# Nanobody design review: a nuclear transport factor 2 family target

The nanobody covered a largely nonpolar surface on a nuclear transport factor 2 family protein from Paludibacterium sp., made up of two helices, a short strand, nearby loops and the C-terminal tail. All structures and outcomes here were computed predictions, and none was checked by experiment.

Target sequence: MARQINGAVKVARAYFEAMANKDVAGVLALAAEQVTCDSPAGSLSGVQAYRGFHEGFARMLEKLTLQALFGDEERAVIVYRADTLPVKGGYVTEHLTVRAGKIVADQFIYDAAPYAAYLAALPQR

Starting nanobody: QVQLVESGGGLVQAGGSLRLSCAASGFYLFWSQVAWYRQAPGKEREWVAAIIFFNGSTKYADSVKGRFTISRDNAKNTVYLQMNSLKPEDTAVYYCYVRGVDEYWGQGTQVTVSA

The predicted pose of the binder on its target:
Amino acid sequence: MARQINGAVKVARAYFEAMANKDVAGVLALAAEQVTCDSPAGSLSGVQAYRGFHEGFARMLEKLTLQALFGDEERAVIVYRADTLPVKGGYVTEHLTVRAGKIVADQFIYDAAPYAAYLAALPQR
Amino acid sequence: QVQLVESGGGLVQAGGSLRLSCAASGFYLFWSQVAWYRQAPGKEREWVAAIIFFNGSTKYADSVKGRFTISRDNAKNTVYLQMNSLKPEDTAVYYCYVRGVDEYWGQGTQVTVSA
């Protein structure tokens, strides 16, 4: 198969659009079965854990605003702002590794402290 | 399909130990605060301990500090309550409670501490 110039950028753009529209099925269609996800809280492995992460994110999400998207045929970096129920305008960076048109690794980089503060402030029941 | 399944309850003598588990399926606990509550017969449900799932930060009721430890395992999407030095007054149904964007209660697991 011929190598696509900036193939990971095209995957990352489709991924961001699916995520911004809360289209979790569309996100998972771009992910490999064995996808890994690293974040400030730890690692997830497999498409079912990745689904769970994105379903949770979609439920709290209000709006994503794309800031930058860079990459080549195998890797992409997306920088965006996320307006969520707990945190407005938080910066998020994702470093994606793509193989054969599928995301095989997704590294999240963001400040988790405001999310922790929100959860800590929830009243007892 | 969203489920919270508590397990690990049972009968134990005073001074003994039990470990409760709360495993979630159908949603990811990462974005949640997870708490244990308990309810003894004829009493109101009371808060026991809580953890912020993604960073592991914990809080405890005064009545259980030093005896109970709440923890989590990201890979298993599960929260634990290690209960040591159990007393008869710890006898209750223990409930897992998840809060964040959504809220869910488990069905409970019985803990009975005999004198």

Numbering ran sequentially along each chain, without an antibody scheme. Each candidate was made from and compared with the reference, the best design up to that point.

## 1. p.Phe30Met

The CDR1 mutation p.Phe30Met gave a predicted loss. Phenylalanine had rested against target Ala41 and Phe53, whereas methionine kept Ala41 and traded Phe53 for Leu44. The flexible chain may have occupied this space without packing as usefully as the ring.

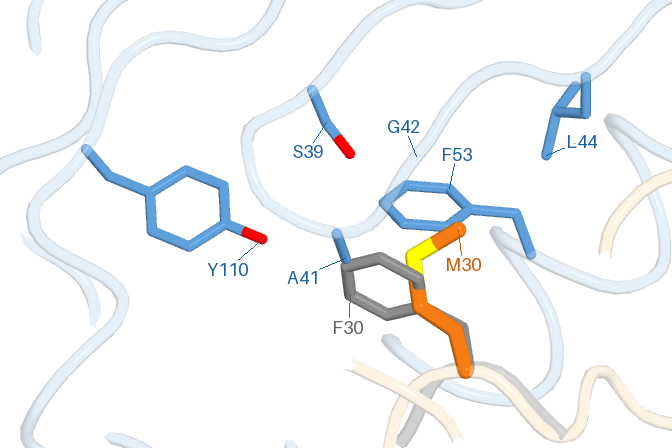
Binder p.Phe30Met, with the old side chain in gray, the new in orange, and target residues including Ala41, Leu44 and Phe53 in blue. The close-ups each come from a single predicted structure, whose polar contacts are dashed; some don't hold up in repeat predictions, and the text doesn't count them.

## 2. p.Asn55Leu

In CDR2, p.Asn55Leu brought a large predicted loss. Asparagine had only grazed target Ala116, and the candidate could not be placed reliably. So marginal a contact did not explain the result.

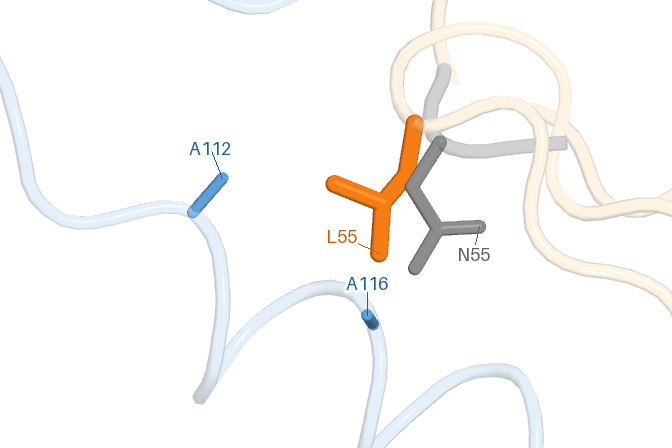
Binder p.Asn55Leu near target Ala112 and Ala116.

## 3. p.Trp31Leu

With p.Trp31Leu in CDR1 came a large predicted loss. Tryptophan had bridged both target helices, touching Phe53, Gly56, Met60 and Tyr115. No dependable complex emerged with leucine, which was probably too small to span them.

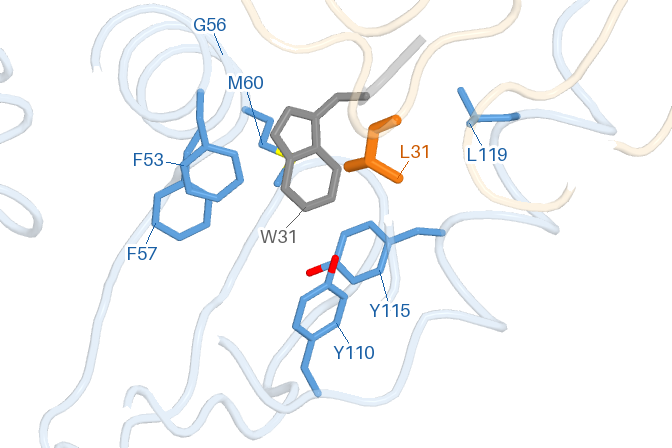
Binder p.Trp31Leu among target Phe53, Gly56, Met60 and Tyr115.

## 4. p.Ile52Ser

The CDR2 candidate p.Ile52Ser showed a predicted loss. Isoleucine had covered Ala116, Leu119 and Ala120 on a target helix. Small, polar serine presumably suited that nonpolar patch poorly, although its placement was uncertain.

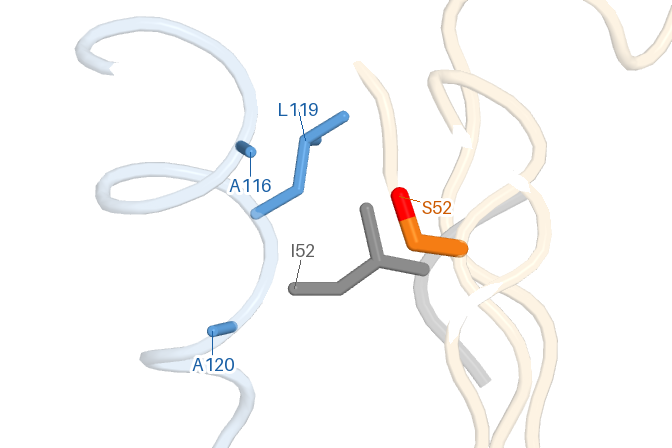
Binder p.Ile52Ser beside target Ala116, Leu119 and Ala120.

## 5. p.Phe30Leu

Back in CDR1, p.Phe30Leu produced a predicted loss. The model offered no trustworthy arrangement to compare with phenylalanine's packing against target Ala41 and Phe53. Branched leucine may have fitted less easily than a flat ring.

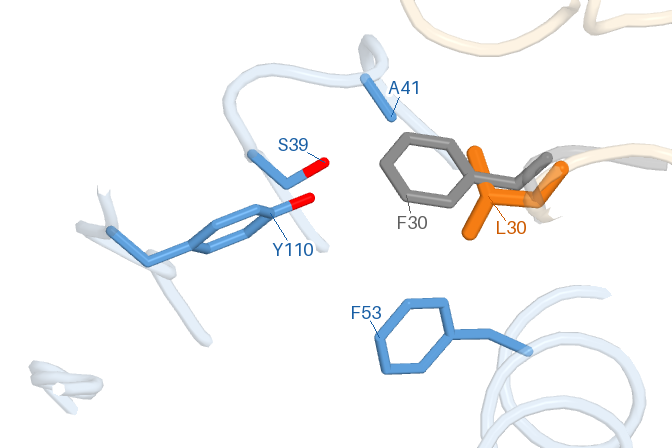
Binder p.Phe30Leu near target Ala41 and Phe53.

## 6. p.Gln33Trp

Introducing p.Gln33Trp into CDR1 led to a large predicted loss. Glutamine had hydrogen-bonded to the backbone of target Leu119. The candidate's position was unresolved, but a rigid indole plausibly could not reach that backbone without crowding it.

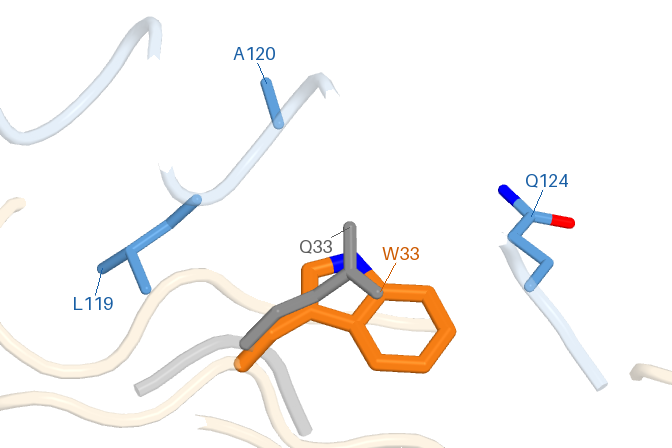
Binder p.Gln33Trp with target Leu119, Ala120 and Gln124.

## 7. p.Arg99Leu

In CDR3, p.Arg99Leu resulted in a predicted loss. Arginine had lain against target Leu122 and Pro123 and hydrogen-bonded to the Pro123 backbone, while leucine kept only Leu122. The forfeited contacts apparently outweighed any relief from removing a positive charge near target Arg125.

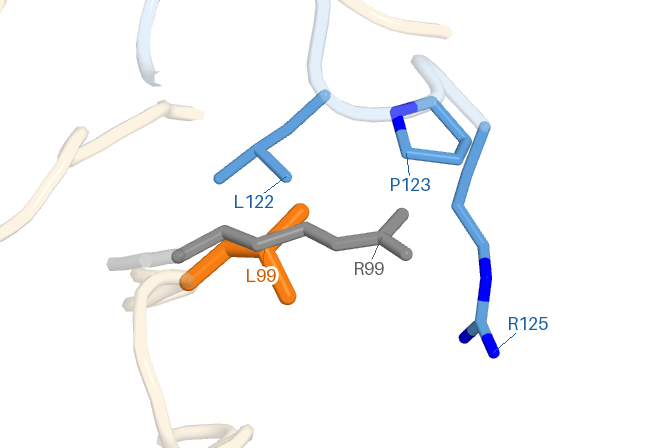
Binder p.Arg99Leu beside target Leu122, Pro123 and Arg125.

## 8. p.Phe54Trp

For p.Phe54Trp in CDR2, the predicted loss was large. Phenylalanine had nestled among target Ala41, Tyr115, Ala116 and Leu119. Tryptophan yielded no reliable complex, suggesting little room for a bigger ring.

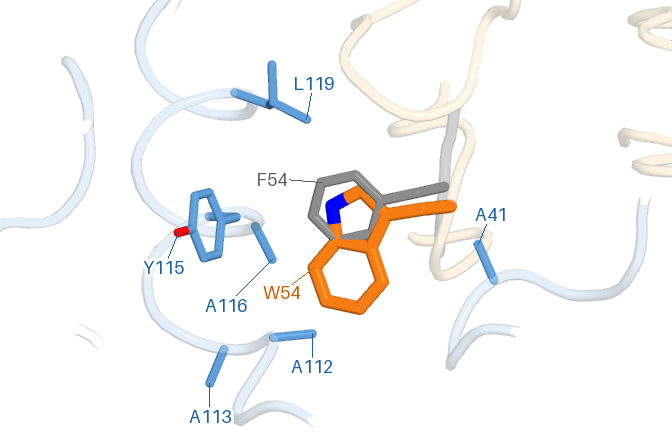
Binder p.Phe54Trp among target Ala41, Tyr115, Ala116 and Leu119.

## 9. p.Ser32Pro

The CDR1 mutation p.Ser32Pro caused a large predicted loss. Serine's faint contact with target Leu119 did not account for this, and the candidate's contacts were uncertain. Proline restricts the backbone and lacks an amide hydrogen, so it may have distorted the loop.

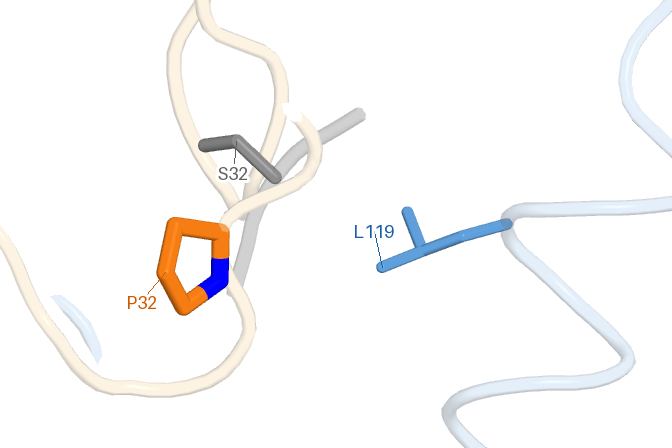
Binder p.Ser32Pro near target Leu119.

## 10. p.Gly26Lys

At the start of CDR1, p.Gly26Lys gave a predicted gain and replaced the starting design as the reference. Glycine had brushed target Glu55, and lysine found no lasting partner. However, binder Phe27 now met target Arg59, and binder Phe30 reached target Leu44. The benefit was probably indirect, through a shift in the loop.

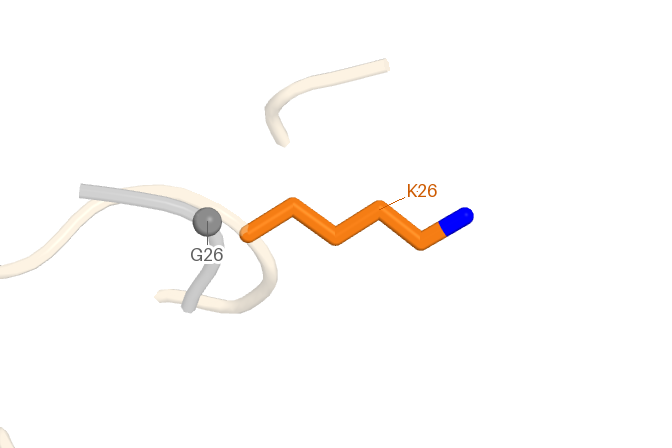
Binder p.Gly26Lys, with no target residue close enough to draw.

## 11. p.Arg99Tyr

The CDR3 candidate p.Arg99Tyr registered a predicted loss. Tyrosine lay against target Leu122 and Pro123 but lacked arginine's hydrogen bond to the Pro123 backbone, as leucine had. New contacts from binder Trp47 to target Gln124 and binder Val101 to target Arg59 seemingly did not compensate.

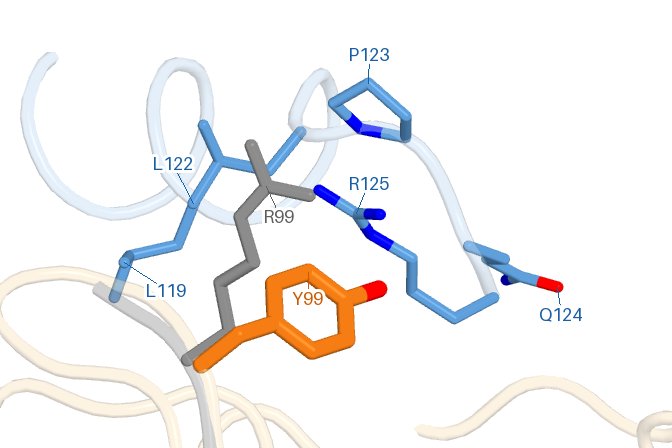
Binder p.Arg99Tyr beside target Leu122, Pro123 and Gln124.

## 12. p.Gln33Arg

With p.Gln33Arg in CDR1 came a predicted gain, and the mutation was carried forward. Arginine kept the hydrogen bond to the target backbone at Leu119, added others at Ala120, Leu122 and Pro123, and leaned on Leu119 and Leu122. Binder Arg99 meanwhile gave up its bond to target Pro123. A long, positively charged donor likely suited the carbonyls exposed where the target helix ended.

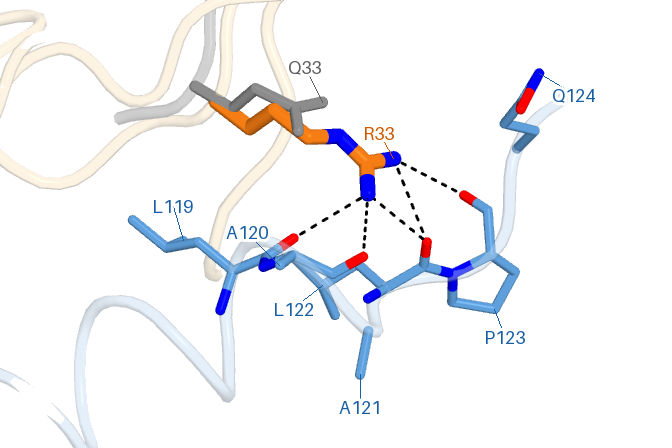
Binder p.Gln33Arg along target residues Leu119 to Gln124.

## 13. p.Ile52Phe

In CDR2, p.Ile52Phe led to a large predicted loss. Isoleucine had fitted against target Ala116, Leu119 and Ala120, whereas phenylalanine could not be positioned with confidence. Together with the serine result, this suggested a need for both moderate size and nonpolar character.

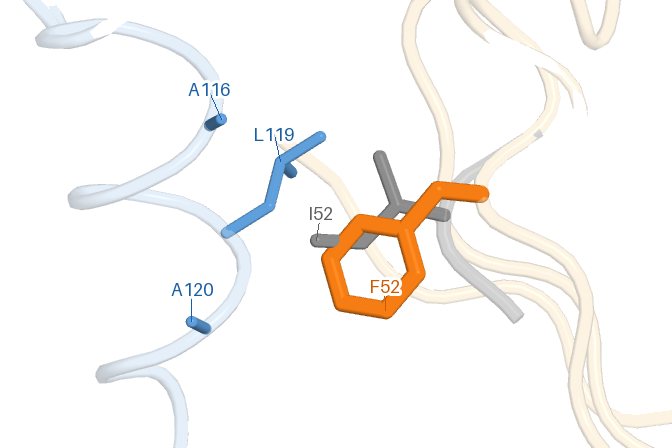
Binder p.Ile52Phe beside target Ala116, Leu119 and Ala120.

## 14. p.Phe30Gly

The CDR1 candidate p.Phe30Gly showed a predicted gain and became the reference. Phenylalanine's packing against target Ala41 and Phe53 dwindled to a light touch on Ala41. In exchange, binder Tyr28 reached target Ala41 and hydrogen-bonded to its backbone, and binder Trp31 met target Phe57. Removing the side chain perhaps let these neighbors settle closer, although binder Arg33 lost its bond to target Ala120 and binder Ile52 left target Ala116.

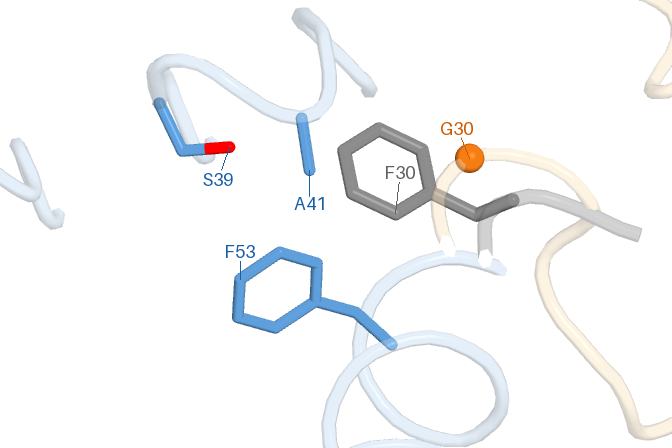
Binder p.Phe30Gly near target Ser39, Ala41 and Phe53.

## 15. p.Gly30Arg

At the same position, p.Gly30Arg produced a large predicted loss. Arginine touched more of the target than glycine had, contacting Ala41, Leu44 and Phe53 and hydrogen-bonding to the Ala41 backbone. Yet binder Tyr28 lost its hold on target Ala41, and binder Trp31 its bond to the backbone of target Phe53. The new contacts appeared to displace more valuable ones.

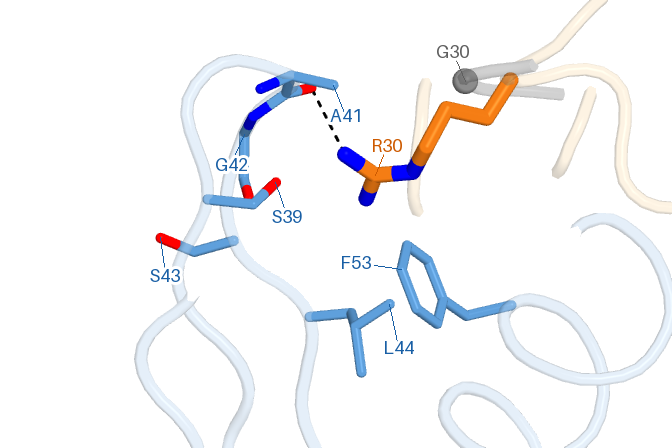
Binder p.Gly30Arg among target Ala41, Leu44 and Phe53.

## 16. p.Lys26Ser/p.Asp102Tyr

The pair p.Lys26Ser/p.Asp102Tyr left the prediction essentially unchanged and was not retained. In CDR1, serine skimmed target Glu55, while in CDR3, tyrosine replaced a salt bridge to target Arg59 with packing. Hydrogen bonds formed from binder Arg99 and Val101 to target Pro123 and Arg59, respectively, but binder Tyr28 and Gly100 parted from target Ala41 and Tyr118. These exchanges may have cancelled out, and neither mutation was isolated.

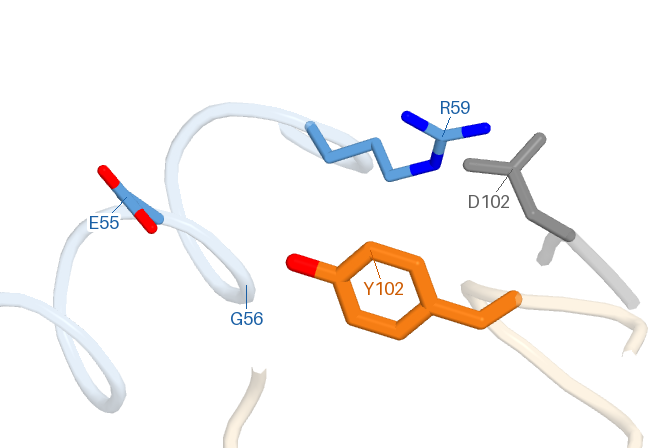
Binder p.Asp102Tyr near target Glu55, Gly56 and Arg59.

## 17. p.Arg33Val

For p.Arg33Val in CDR1, the outcome was a large predicted loss. Arginine had hydrogen-bonded to the target backbone at Leu119, Leu122 and Pro123. Valine's short side chain had no donor to offer, a likely reason that no convincing complex emerged.

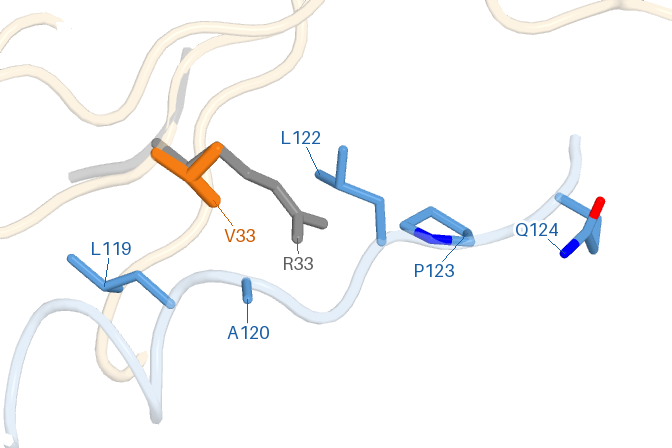
Binder p.Arg33Val with target Leu119, Leu122 and Pro123.

## 18. p.Lys26Asn/p.Tyr28Phe

The CDR1 pair p.Lys26Asn/p.Tyr28Phe brought a predicted gain, and both mutations entered the reference. Like lysine, asparagine made no persistent target contact. Phenylalanine kept target Ala41, Leu44 and Phe53, exchanged Gly52 for Gly42, and lacked tyrosine's hydrogen bond to Ala41. A less polar ring may have suited this patch, but the gain could not be assigned to either mutation alone.

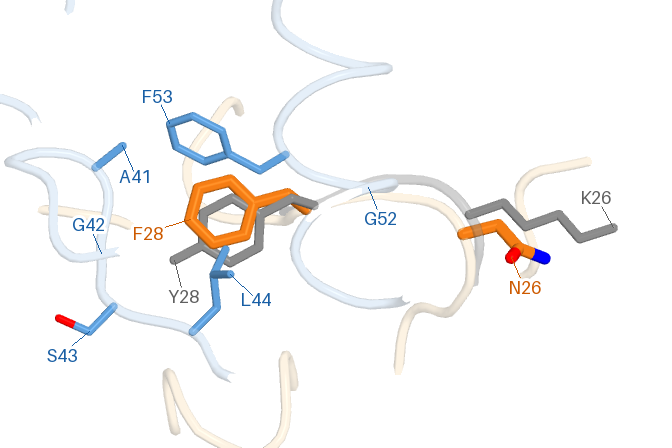
Binder p.Lys26Asn/p.Tyr28Phe with target Ala41, Gly42, Leu44 and Phe53.

## 19. p.Gly30Leu

In CDR1, p.Gly30Leu gave a large predicted loss. Where glycine had only brushed target Ala41 and Tyr115, leucine pressed against Ala41 and Phe53. Binder Phe28 shifted from target Ala41 and Gly42 to Gly52, and binder Trp31 also lost target Ala41. Despite added contacts from binder Phe54 and Tyr104, bulk here again seemed to displace the neighboring rings.

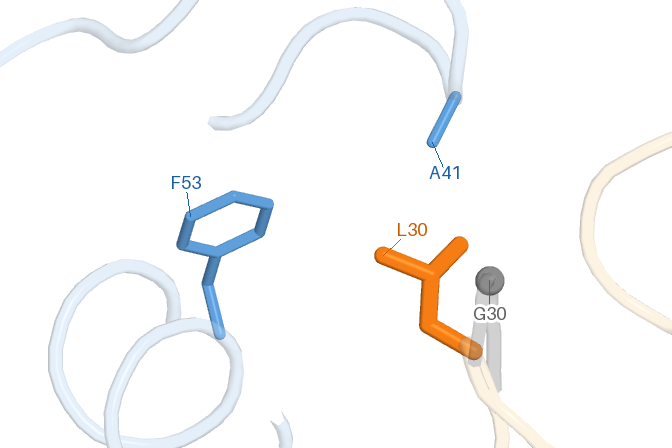
Binder p.Gly30Leu beside target Ala41 and Phe53.

## The resulting design

Candidate 18 was the best overall, carrying p.Gly26Asn/p.Tyr28Phe/p.Phe30Gly/p.Gln33Arg. It showed a large predicted gain over the start, and its interface was modelled with confidence.

Final nanobody: QVQLVESGGGLVQAGGSLRLSCAASNFFLGWSRVAWYRQAPGKEREWVAAIIFFNGSTKYADSVKGRFTISRDNAKNTVYLQMNSLKPEDTAVYYCYVRGVDEYWGQGTQVTVSA

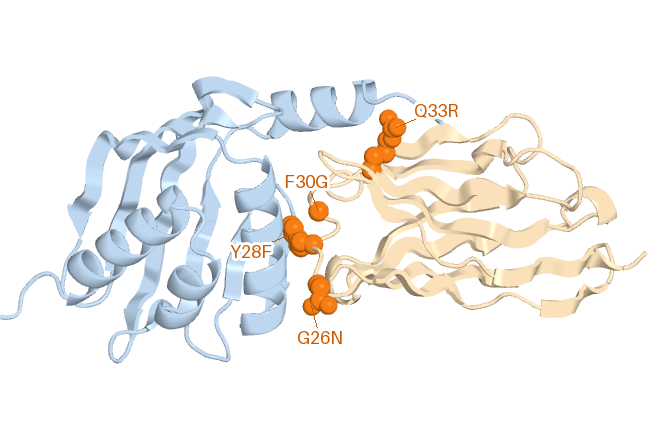
The whole final complex, with the target pale blue, the binder pale orange and side chains differing from the start as orange spheres.

## What this target wanted from a binder

The predictions favored aromatic side chains at binder positions 28 and 31, over the nonpolar surface around target Ala41 and Phe53, with glycine at 30 apparently leaving them room. At binder position 33 they favored arginine, donating hydrogen bonds to the target backbone at the helix end. Against that helix, binder Ile52 and Phe54 fared better than every replacement tried.

Binder Arg99 was preferred to leucine or tyrosine, though both comparisons preceded the arrival of binder Arg33. Binder Tyr37, Trp47, Tyr97 and Glu103 held the target's tail, and binder Val101 covered a patch around target Met60, but none was varied. Binder Asp102 paired with target Arg59 without proving essential, and binder position 26 accepted several polar residues.

The predictions argued against refilling binder position 30, shrinking Trp31, enlarging Ile52 or Phe54, or placing serine at 52, proline at 32, leucine at 55 or a hydrophobic residue at 33. They also favored judging a mutation by the whole interface, since extra contacts at one position sometimes came at its neighbors' expense.